Biochemist: The target is a phage protein, or possibly one domain of it, and the binder is a nanobody.

Target sequence: MQLTIKNKDLNTLYRVLDKIKITNMRANRGRAKLLAKVVDKINEYAKDETDLIDMYAAKDKDDKFVIDEHKNIKLADPAKLDELNDLLNELADEEIVIKGGEYSKRFIDFLNFLEECEDEFTSSEIILIDNILEQFEESKKGE

Starting nanobody: QVQLQESGGGLVQPGGSLRLSCAASGTRLGISATGWYRQAPGKERELVASIYVKGDTEYAESVEGRFTISRDNVKNTLYLQMNSLKPEDTAMYYCRDHSHSSWGQGTQVTVSS

In silico complex, binder last:
């Protein structure tokens, strides 16, 4: 079992996983493993964002980012702002894969719970959940 | 569409503590400088604390040593831990992503003398 998620949706996925009330320990153990992998992916995403910004940022003698009078990071070349923003947008839209591997059964236990979940969600959370459940349904067809 | 929602304000006695939170959606707080501002009645809005992309921080002199700004990239949330509160800390507190021009509703902090 695996899930494909855009980097920009990882924080929403974290919020969904963090707020769901689960008393079923099989499903809750599945959530725990998925949550750990989501945290790892968020940290990778944050590092990639910082690396991109670091490539364009002006730096002082201590290798710290130079901050302008408006409290924004100063670019070494101001003409490259659109280039940086395009790369950050591409990174945000990049799809990453969360694989269950040895924990695939626990992921399935959680996803089965999610199909029947009664918690309240925002519109953006529901859109993400629907995408995840569509992926889950497609994985069942390949069985 | 960027949304910033402040919370955690309230009424406290002098010497007390509060922790403010700022939950963000539609933007990631870690890719620009972010900070907390405050505005007391009849005064101009002033910068209280900033945190930058690499995690380094900056504080107004009046709060240094008492307030701590932090950011949680997993929760996409900015925090302000306020200790040893004084009556002069009474204000509406706002979080801001410096790449955006709008202000949220804020959260009121009141320190009663």
């Amino acid at each position: 079992m695996q899930l494909t998620i855009k980097n920009k949706d990882l924080n929403t996925l974290y919020r969904v996983l963090d707020k769901i009330k689960i008393t079923n320990m099989r499903a809750n153990r599945g959530r725990a493993k998925l949550l750990a992998k989501v945290v790892d992916k968020i940290n990778e995403y944050a590092k990639d964002e910082t690396d991109l910004i670091d490539m364009y940022a002006a730096k002082d003698k201590d290798d710290k980012f130079v901050i302008d009078e408006h409290k924004n990071i100063k670019l070494a070349d101001p003409a490259k702002l659109d280039e940086l923003n395009d790369l950050l947008n591409e990174l945000a839209d990049e799809e990453i894969v969360i694989k269950g591997g040895e924990y695939s059964k626990r992921f399935i236990d959680f996803l089965n719970f999610l199909e029947e979940c009664e918690d309240e969600f925002t519109s953006s959370e529901i859109i993400l959940i629907d995408n995840i459940l569509e992926q889950f349904e497609e994985s069942k067809k390949g069985e | 569409q960027v949304q910033l929602q402040e919370s955690g304000g309230g009424l406290v006695q002098p010497g007390g503590s509060l922790r403010l939170s700022c939950a963000a959606s539609g933007t990631r707080l870690g890719i620009s400088a972010t900070g907390w501002y405050r505005q007391a009645p009849g005064k101009e809005r002033e910068l209280v604390a900033s945190i930058y992309v690499k995690g380094d921080t900056e504080y107004a002199e009046s709060v240094e040593g008492r307030f701590t700004i932090s950011r949680d990239n997993v929760k996409n949330t900015l925090y302000l831990q306020m200790n040893s509160l004084k009556p002069e800390d009474t204000a509406m507190y706002y979080c801001r992503d410096h790449s955006h021009s709008s202000w949220g509703q804020g959260t009121q902090v009141t320190v009663s003398s």

Where do they meet?

Structural biologist: On a helical surface of the target and a neighbouring loop, Lys64 to Leu75. The nanobody's CDR1 faces the helices, CDR2 reaches both helix and loop, and CDR3 meets the loop. Framework residues 73 to 75 lie around target Asn11 and Tyr14. Numbering is sequential along each chain, with no antibody scheme. All structures and binding effects here are computed, not measured.

Biochemist: What does His98 to Asn do in CDR3?

Structural biologist: Predicted binding is essentially unchanged. Asn keeps the histidine's hydrogen bond to the target's Lys71 backbone, and trades packing against that lysine for a hydrogen bond to Asn72. The exchange seems even, and His98 stays.

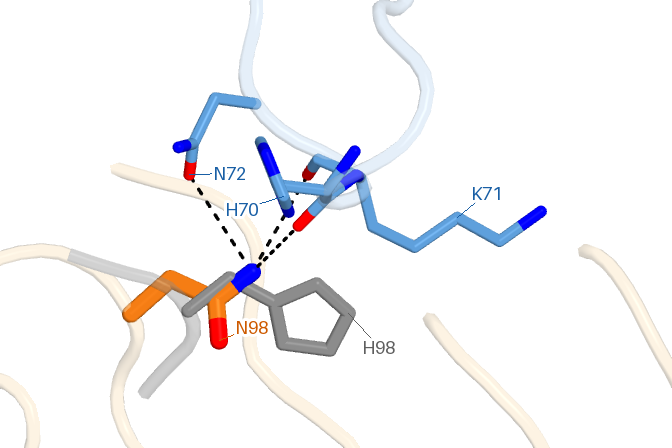
His98 to Asn beside target His70, Lys71 and Asn72, with the old side chain gray, the new one orange and target residues blue. Each close-up shows one of several predicted models, with close polar atoms joined by dashes; only those that persist from model to model count as bonds in the text.

Biochemist: And Lys54 to Tyr in CDR2, with His98 to Asp?

Structural biologist: That variant ranks worse. Lys54 had a salt bridge to target Asp54 and touched Phe65, while His98 held Lys71. Tyr cannot form that bridge, but the variant cannot be placed reliably, so the cause is uncertain.

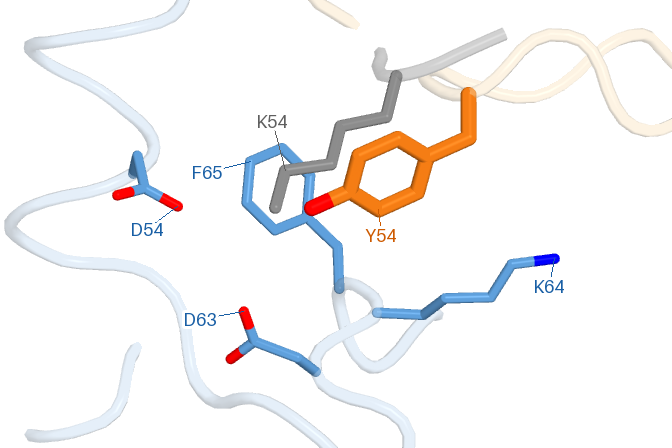
Lys54 to Tyr near target Asp54, Lys64 and Phe65.

Biochemist: What about Arg28 to Pro in CDR1, with His98 to Phe?

Structural biologist: The pair is expected to hurt. Arg28 bonded to target Asn11, lay against Tyr45 and paired with Glu49. Neither new side chain can donate a hydrogen bond, which may matter, though no dependable binding position emerges.

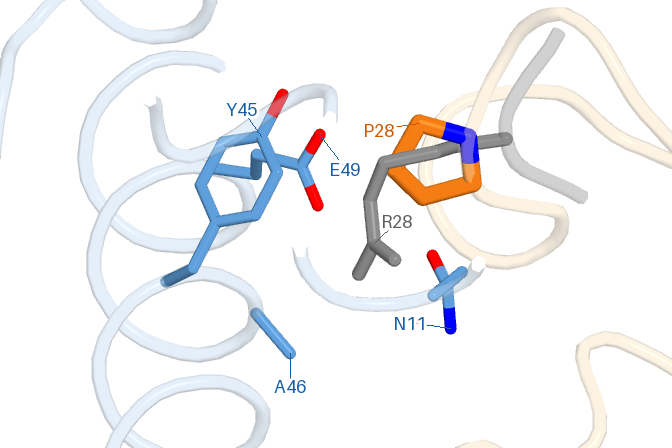
Arg28 to Pro, overlaid on the earlier pose, with target Asn11, Tyr45 and Glu49.

Biochemist: Ala33 to Tyr in CDR1, and Val53 to Gln in CDR2?

Structural biologist: Predicted affinity falls. Ala33 only grazed target Lys71, but Val53 nestled among Thr50, Ile53, Phe65 and Ile73. Polar Gln may suit that greasy patch poorly, or Tyr may crowd the loop; the new arrangement is too uncertain to tell.

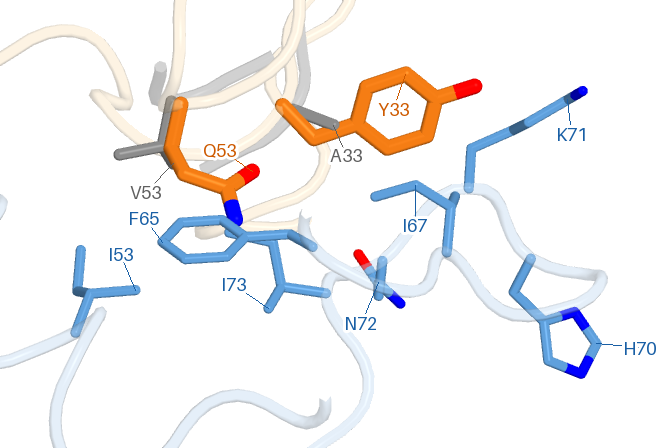
Val53 to Gln and Ala33 to Tyr, overlaid on the earlier pose, near target Ile53, Phe65, Lys71 and Ile73.

Biochemist: How does Tyr52 to Arg fare in CDR2?

Structural biologist: It is inferior by the score. The ring rested against target Ile67, and with Arg the docking becomes unreliable. Plausibly, a positive charge is unwelcome between that hydrophobic residue and the target's Lys71.

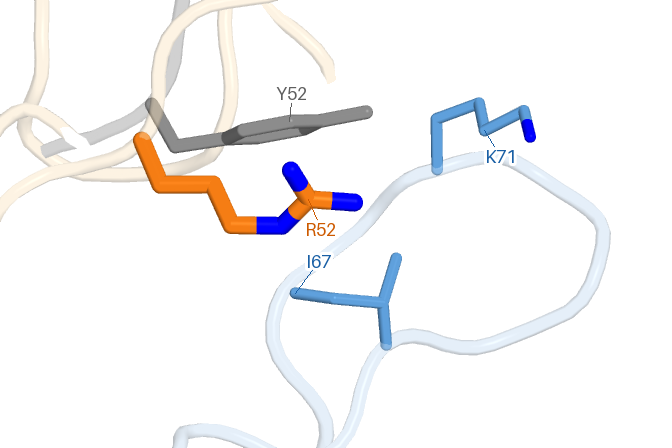
Tyr52 to Arg beside target Ile67 and Lys71.

Biochemist: What about Ser99 to Trp in CDR3?

Structural biologist: Predicted binding is improved. Ser merely brushed target Asn72. Trp lies against Asn72, Leu81 and Leu84, hydrogen-bonds to Asn85, and makes a backbone hydrogen bond with Asn72. Its large indole ring probably suits this spot by covering leucines while offering a polar NH. Trp99 enters the working design.

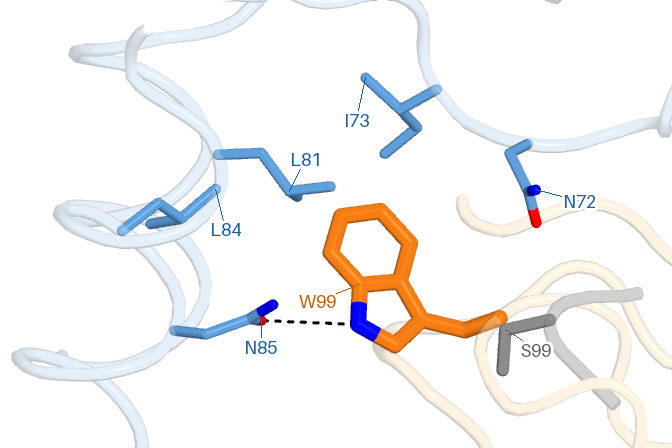
Ser99 to Trp among target Asn72, Leu81, Leu84 and Asn85.

Biochemist: On that background, Arg28 to Val with Ala33 to Asp?

Structural biologist: This ranks far worse. Arg28 lay along target Tyr45 and Ala46 and paired with Glu49, while Ala33 touched Lys71. Val gives up the polar link, and Asp adds a charge that may be awkward to bury, but no trustworthy complex supports either explanation.

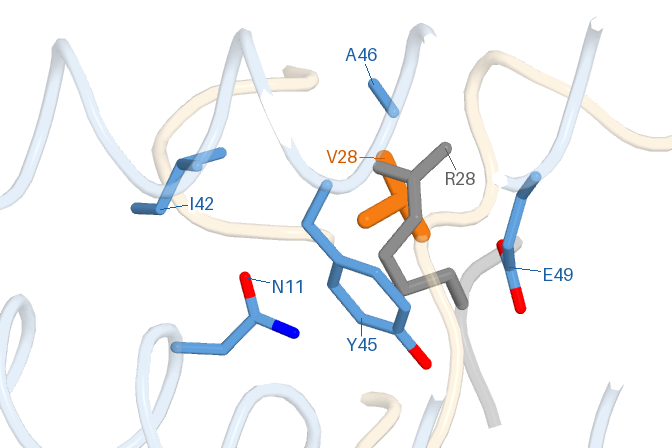
Arg28 to Val near target Tyr45, Ala46 and Glu49.

Biochemist: His98 to Ala together with Trp99 to Gln?

Structural biologist: Predicted affinity drops sharply. In the working design, His98 bonds to the target's His70 backbone and touches Lys71, and Trp99 covers Leu81 and Leu84. Removing both rings probably loosens CDR3, and the nanobody's position becomes uncertain.

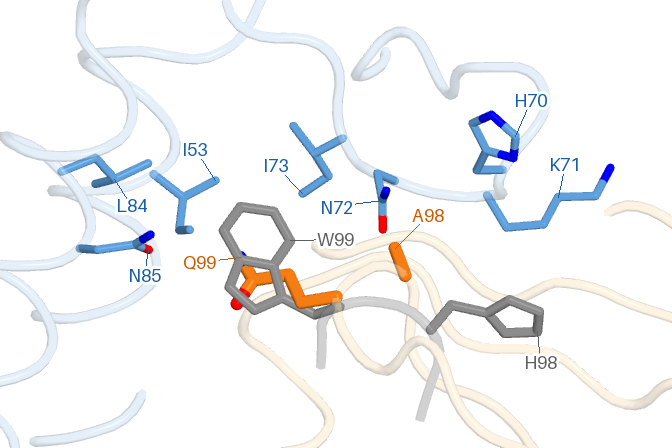
Trp99 to Gln and His98 to Ala near target His70, Lys71, Asn72 and Leu84.

Biochemist: And Ala33 to Gln with His98 to Glu?

Structural biologist: They are expected to hurt badly. Both original residues touched target Lys71. An acid near a lysine sounds attractive, but Glu cannot normally donate a hydrogen bond to backbone, and Gln needs more room than Ala. Without a credible pose, these remain guesses.

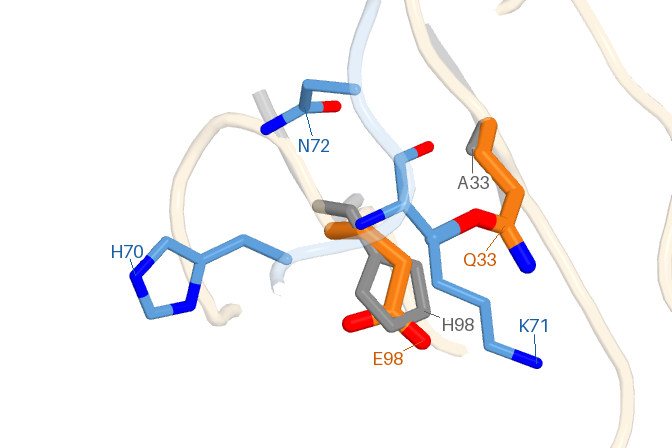
Ala33 to Gln and His98 to Glu beside target His70, Lys71 and Asn72.

Biochemist: What of Glu58 to Asp in CDR2, with Trp99 to Ser?

Structural biologist: Predicted binding is greatly reduced, with no reliable placement. Ser surrenders the leucine cover that helped earlier, and the shorter Asp may struggle to reach target Lys71, Glu58's salt-bridge partner. Its share of the loss is unknown.

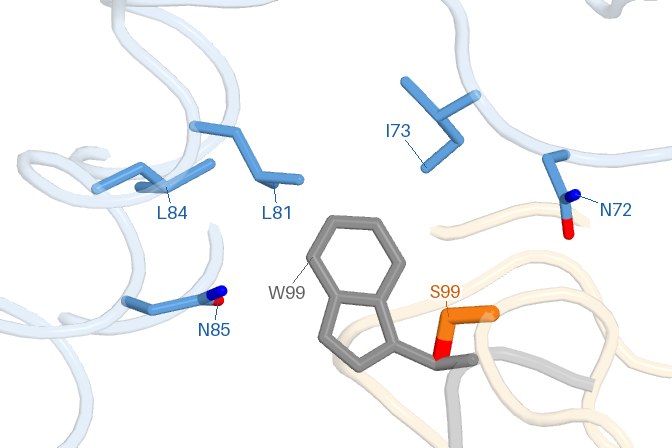
Trp99 to Ser near target Asn72, Leu81, Leu84 and Asn85.

Biochemist: Ser32 to Tyr in CDR1, with Lys54 to Gly?

Structural biologist: That variant is superior by the score. Ser32 had no lasting contact, whereas Tyr reaches target Leu88. Lys54, by now just touching Phe65, loses that contact as Gly. Binder Ile31 shifts from target Ile53 to Ala46, and His98 regains its bond to the Lys71 backbone. Covering another leucine is a plausible benefit, though the edits are not separated. Both are carried forward.

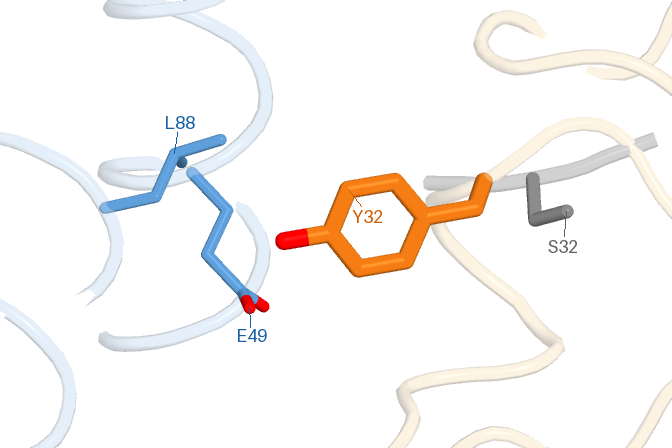
Ser32 to Tyr near target Glu49 and Leu88.

Biochemist: Then Tyr32 to Trp?

Structural biologist: Predicted affinity falls. The larger ring touches target Leu84 as well as Leu88, but binder Trp99 loses Leu84 and its hydrogen bond to Asn85. The tryptophans seem to compete for one surface, and small gains elsewhere apparently do not compensate.

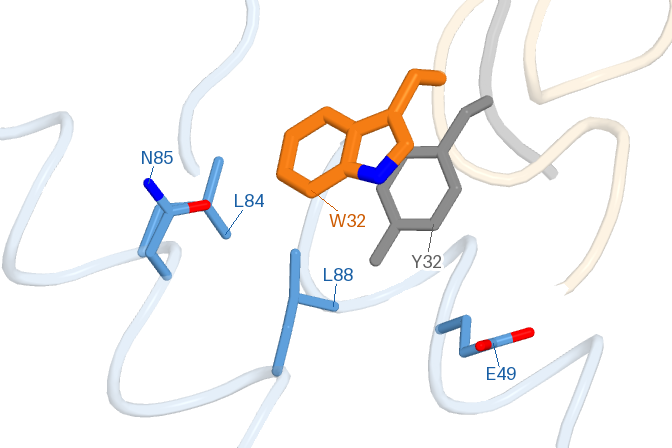
Tyr32 to Trp beside target Leu84, Asn85 and Leu88.

Biochemist: And Arg28 to Thr with Tyr32 to Phe?

Structural biologist: The combination ranks better. Thr gives up the arginine's salt bridge and its contacts with target Asn11 and Tyr45, but still touches Glu49 and hydrogen-bonds to it. Phe keeps Leu88 and adds Ile53, hydrophobic partners that should suit a ring without a hydroxyl. Either edit could drive the gain, and the working design takes both.

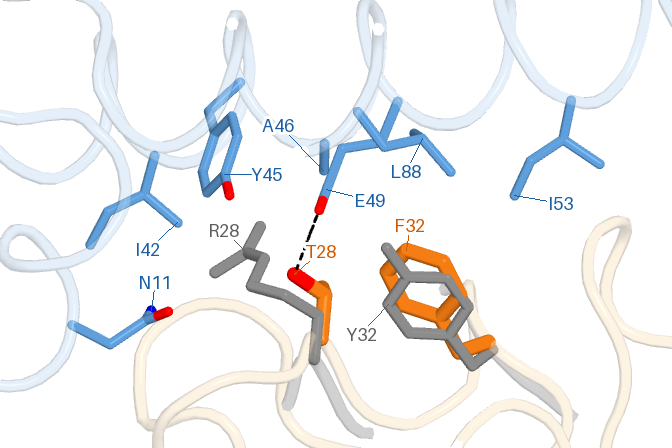
Arg28 to Thr and Tyr32 to Phe with target Tyr45, Glu49, Ile53 and Leu88.

Biochemist: What does Ile31 to Val do in CDR1?

Structural biologist: It is expected to hurt. Val keeps target Glu49 and adds Ala46, so the local contacts do not explain the loss. Elsewhere, binder Leu47 leaves target Lys71, Val53 leaves Thr50, and binder Asn76 replaces Asn73 in bonding to target Asn11. The shorter side chain may reseat the nanobody.

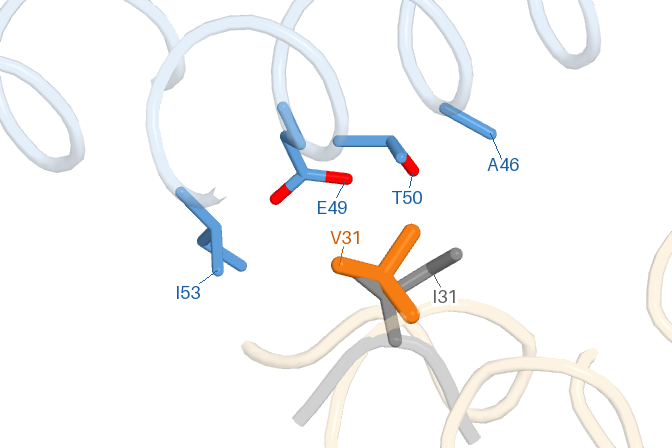
Ile31 to Val near target Ala46, Glu49 and Thr50.

Biochemist: Thr28 to Ile and Phe32 to Asn?

Structural biologist: The result is far inferior by the score. Ile has no hydroxyl for target Glu49 and makes no stable contact. Small, polar Asn loses Leu88 and only skims Ile53. Each position appears to get unsuitable chemistry, and framework contacts with target Tyr14, Arg15 and Asn43 also disappear.

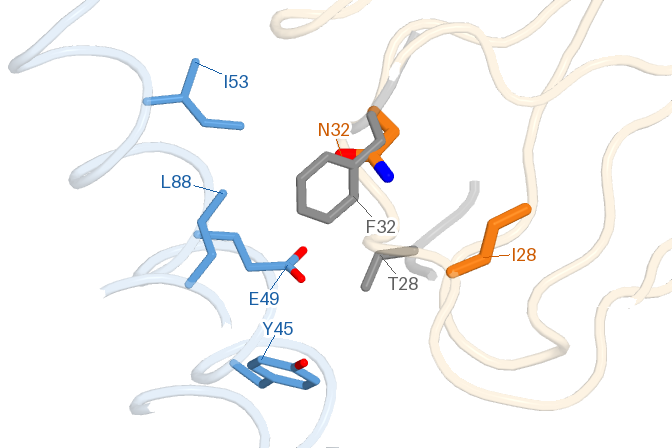
Phe32 to Asn and Thr28 to Ile near target Glu49, Ile53 and Leu88.

Biochemist: What about Asp56 to Gly in CDR2, with Trp99 to Met?

Structural biologist: Predicted binding is much reduced, and the pose is doubtful. Asp56 hardly reached target Lys64, so suspicion falls on Met, which is hydrophobic but lacks the broad ring for Leu81 and Leu84 and the NH for Asn85. Gly could also loosen CDR2.

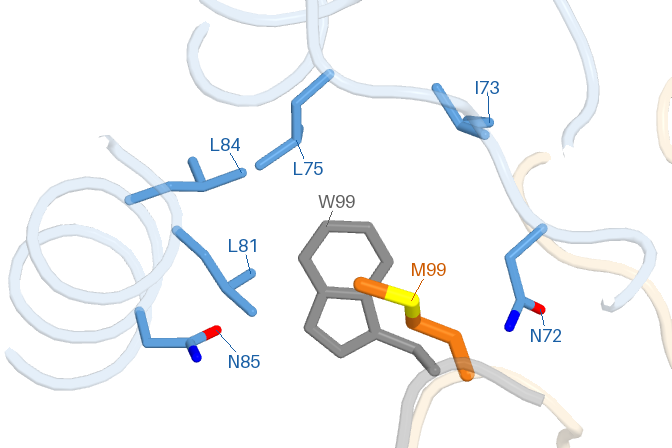
Trp99 to Met among target Asn72, Leu81, Leu84 and Asn85.

Biochemist: Thr28 to Ser with Tyr52 to Met?

Structural biologist: This one ranks worse. Ser keeps the hydrogen bond to target Glu49 but loses the packing, while Met touches Ile67 and Lys71 as Tyr did. Binder Leu47 and His98 lose interactions with Lys71, and Asn73 with target Asn43. The slimmer side chains may brace the interface less well.

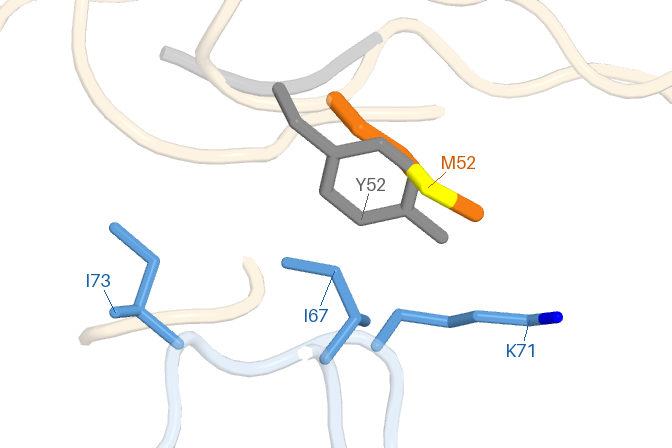
Tyr52 to Met beside target Ile67, Lys71 and Ile73.

Biochemist: And Thr28 to Gln with Ile31 to Leu?

Structural biologist: Predicted affinity falls steeply. Both still touch target Glu49, with Gln adding Tyr45 and Leu adding Ile53. Yet position 28 loses its hydrogen bond to Glu49, and binder Asn73 loses its bonds to target Asn11 and Asn43. The extra packing seems to displace more useful interactions.

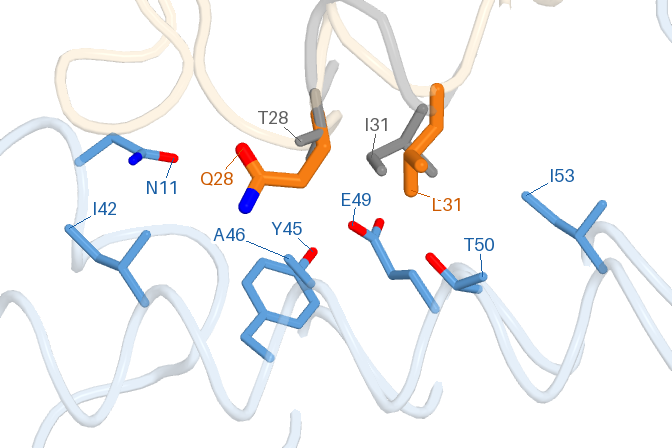
Ile31 to Leu and Thr28 to Gln near target Tyr45, Glu49 and Ile53.

Biochemist: Which design comes out best overall?

Structural biologist: The one carrying Arg28 to Thr, Ser32 to Phe, Lys54 to Gly and Ser99 to Trp. It ranks far better than the start, with a confidently predicted interface.

Final nanobody: QVQLQESGGGLVQPGGSLRLSCAASGTTLGIFATGWYRQAPGKERELVASIYVGGDTEYAESVEGRFTISRDNVKNTLYLQMNSLKPEDTAMYYCRDHWHSSWGQGTQVTVSS

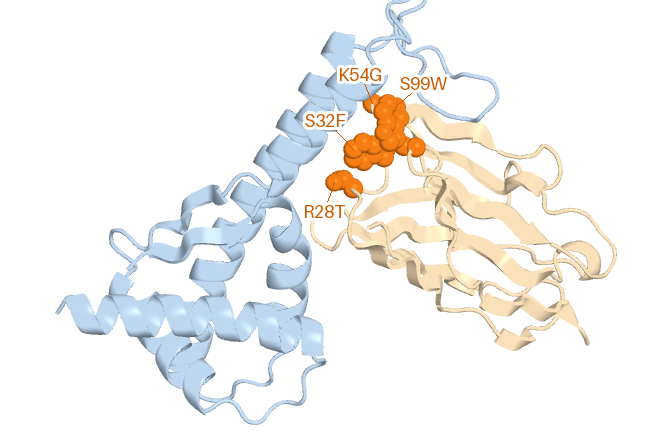
The final complex, with the target pale blue, the binder pale orange and side chains that differ from the start as orange spheres.

Biochemist: So what does this target want from a binder?

Structural biologist: The predictions favor covering its hydrophobic helical surface with well-sized rings: Trp at binder position 99 for target Leu81, Leu84 and Asn85, and Phe at 32 for Ile53 and Leu88. Beside target Glu49, they favor Ile at 31 and a compact hydrogen-bond donor, Thr, at 28, though Thr is only seen alongside another edit.

At the target's loop, the binder keeps hydrophobic Val53 against Phe65 and Ile73, Tyr52 against Ile67, acidic Glu58 for Lys71, and His or Asn at 98 for the backbone. Its framework residues 73 to 76 also carry the interface, around target Asn11 and Tyr14, although no edit tests them.

The predictions argue against Arg at 52, Val at 31 and a second Trp at 32. Less certainly, since those edits come in pairs, they discourage shrinking Trp99, enlarging Ala33 or putting an acid at 98. A new contact is best judged by what it costs the rest of the interface.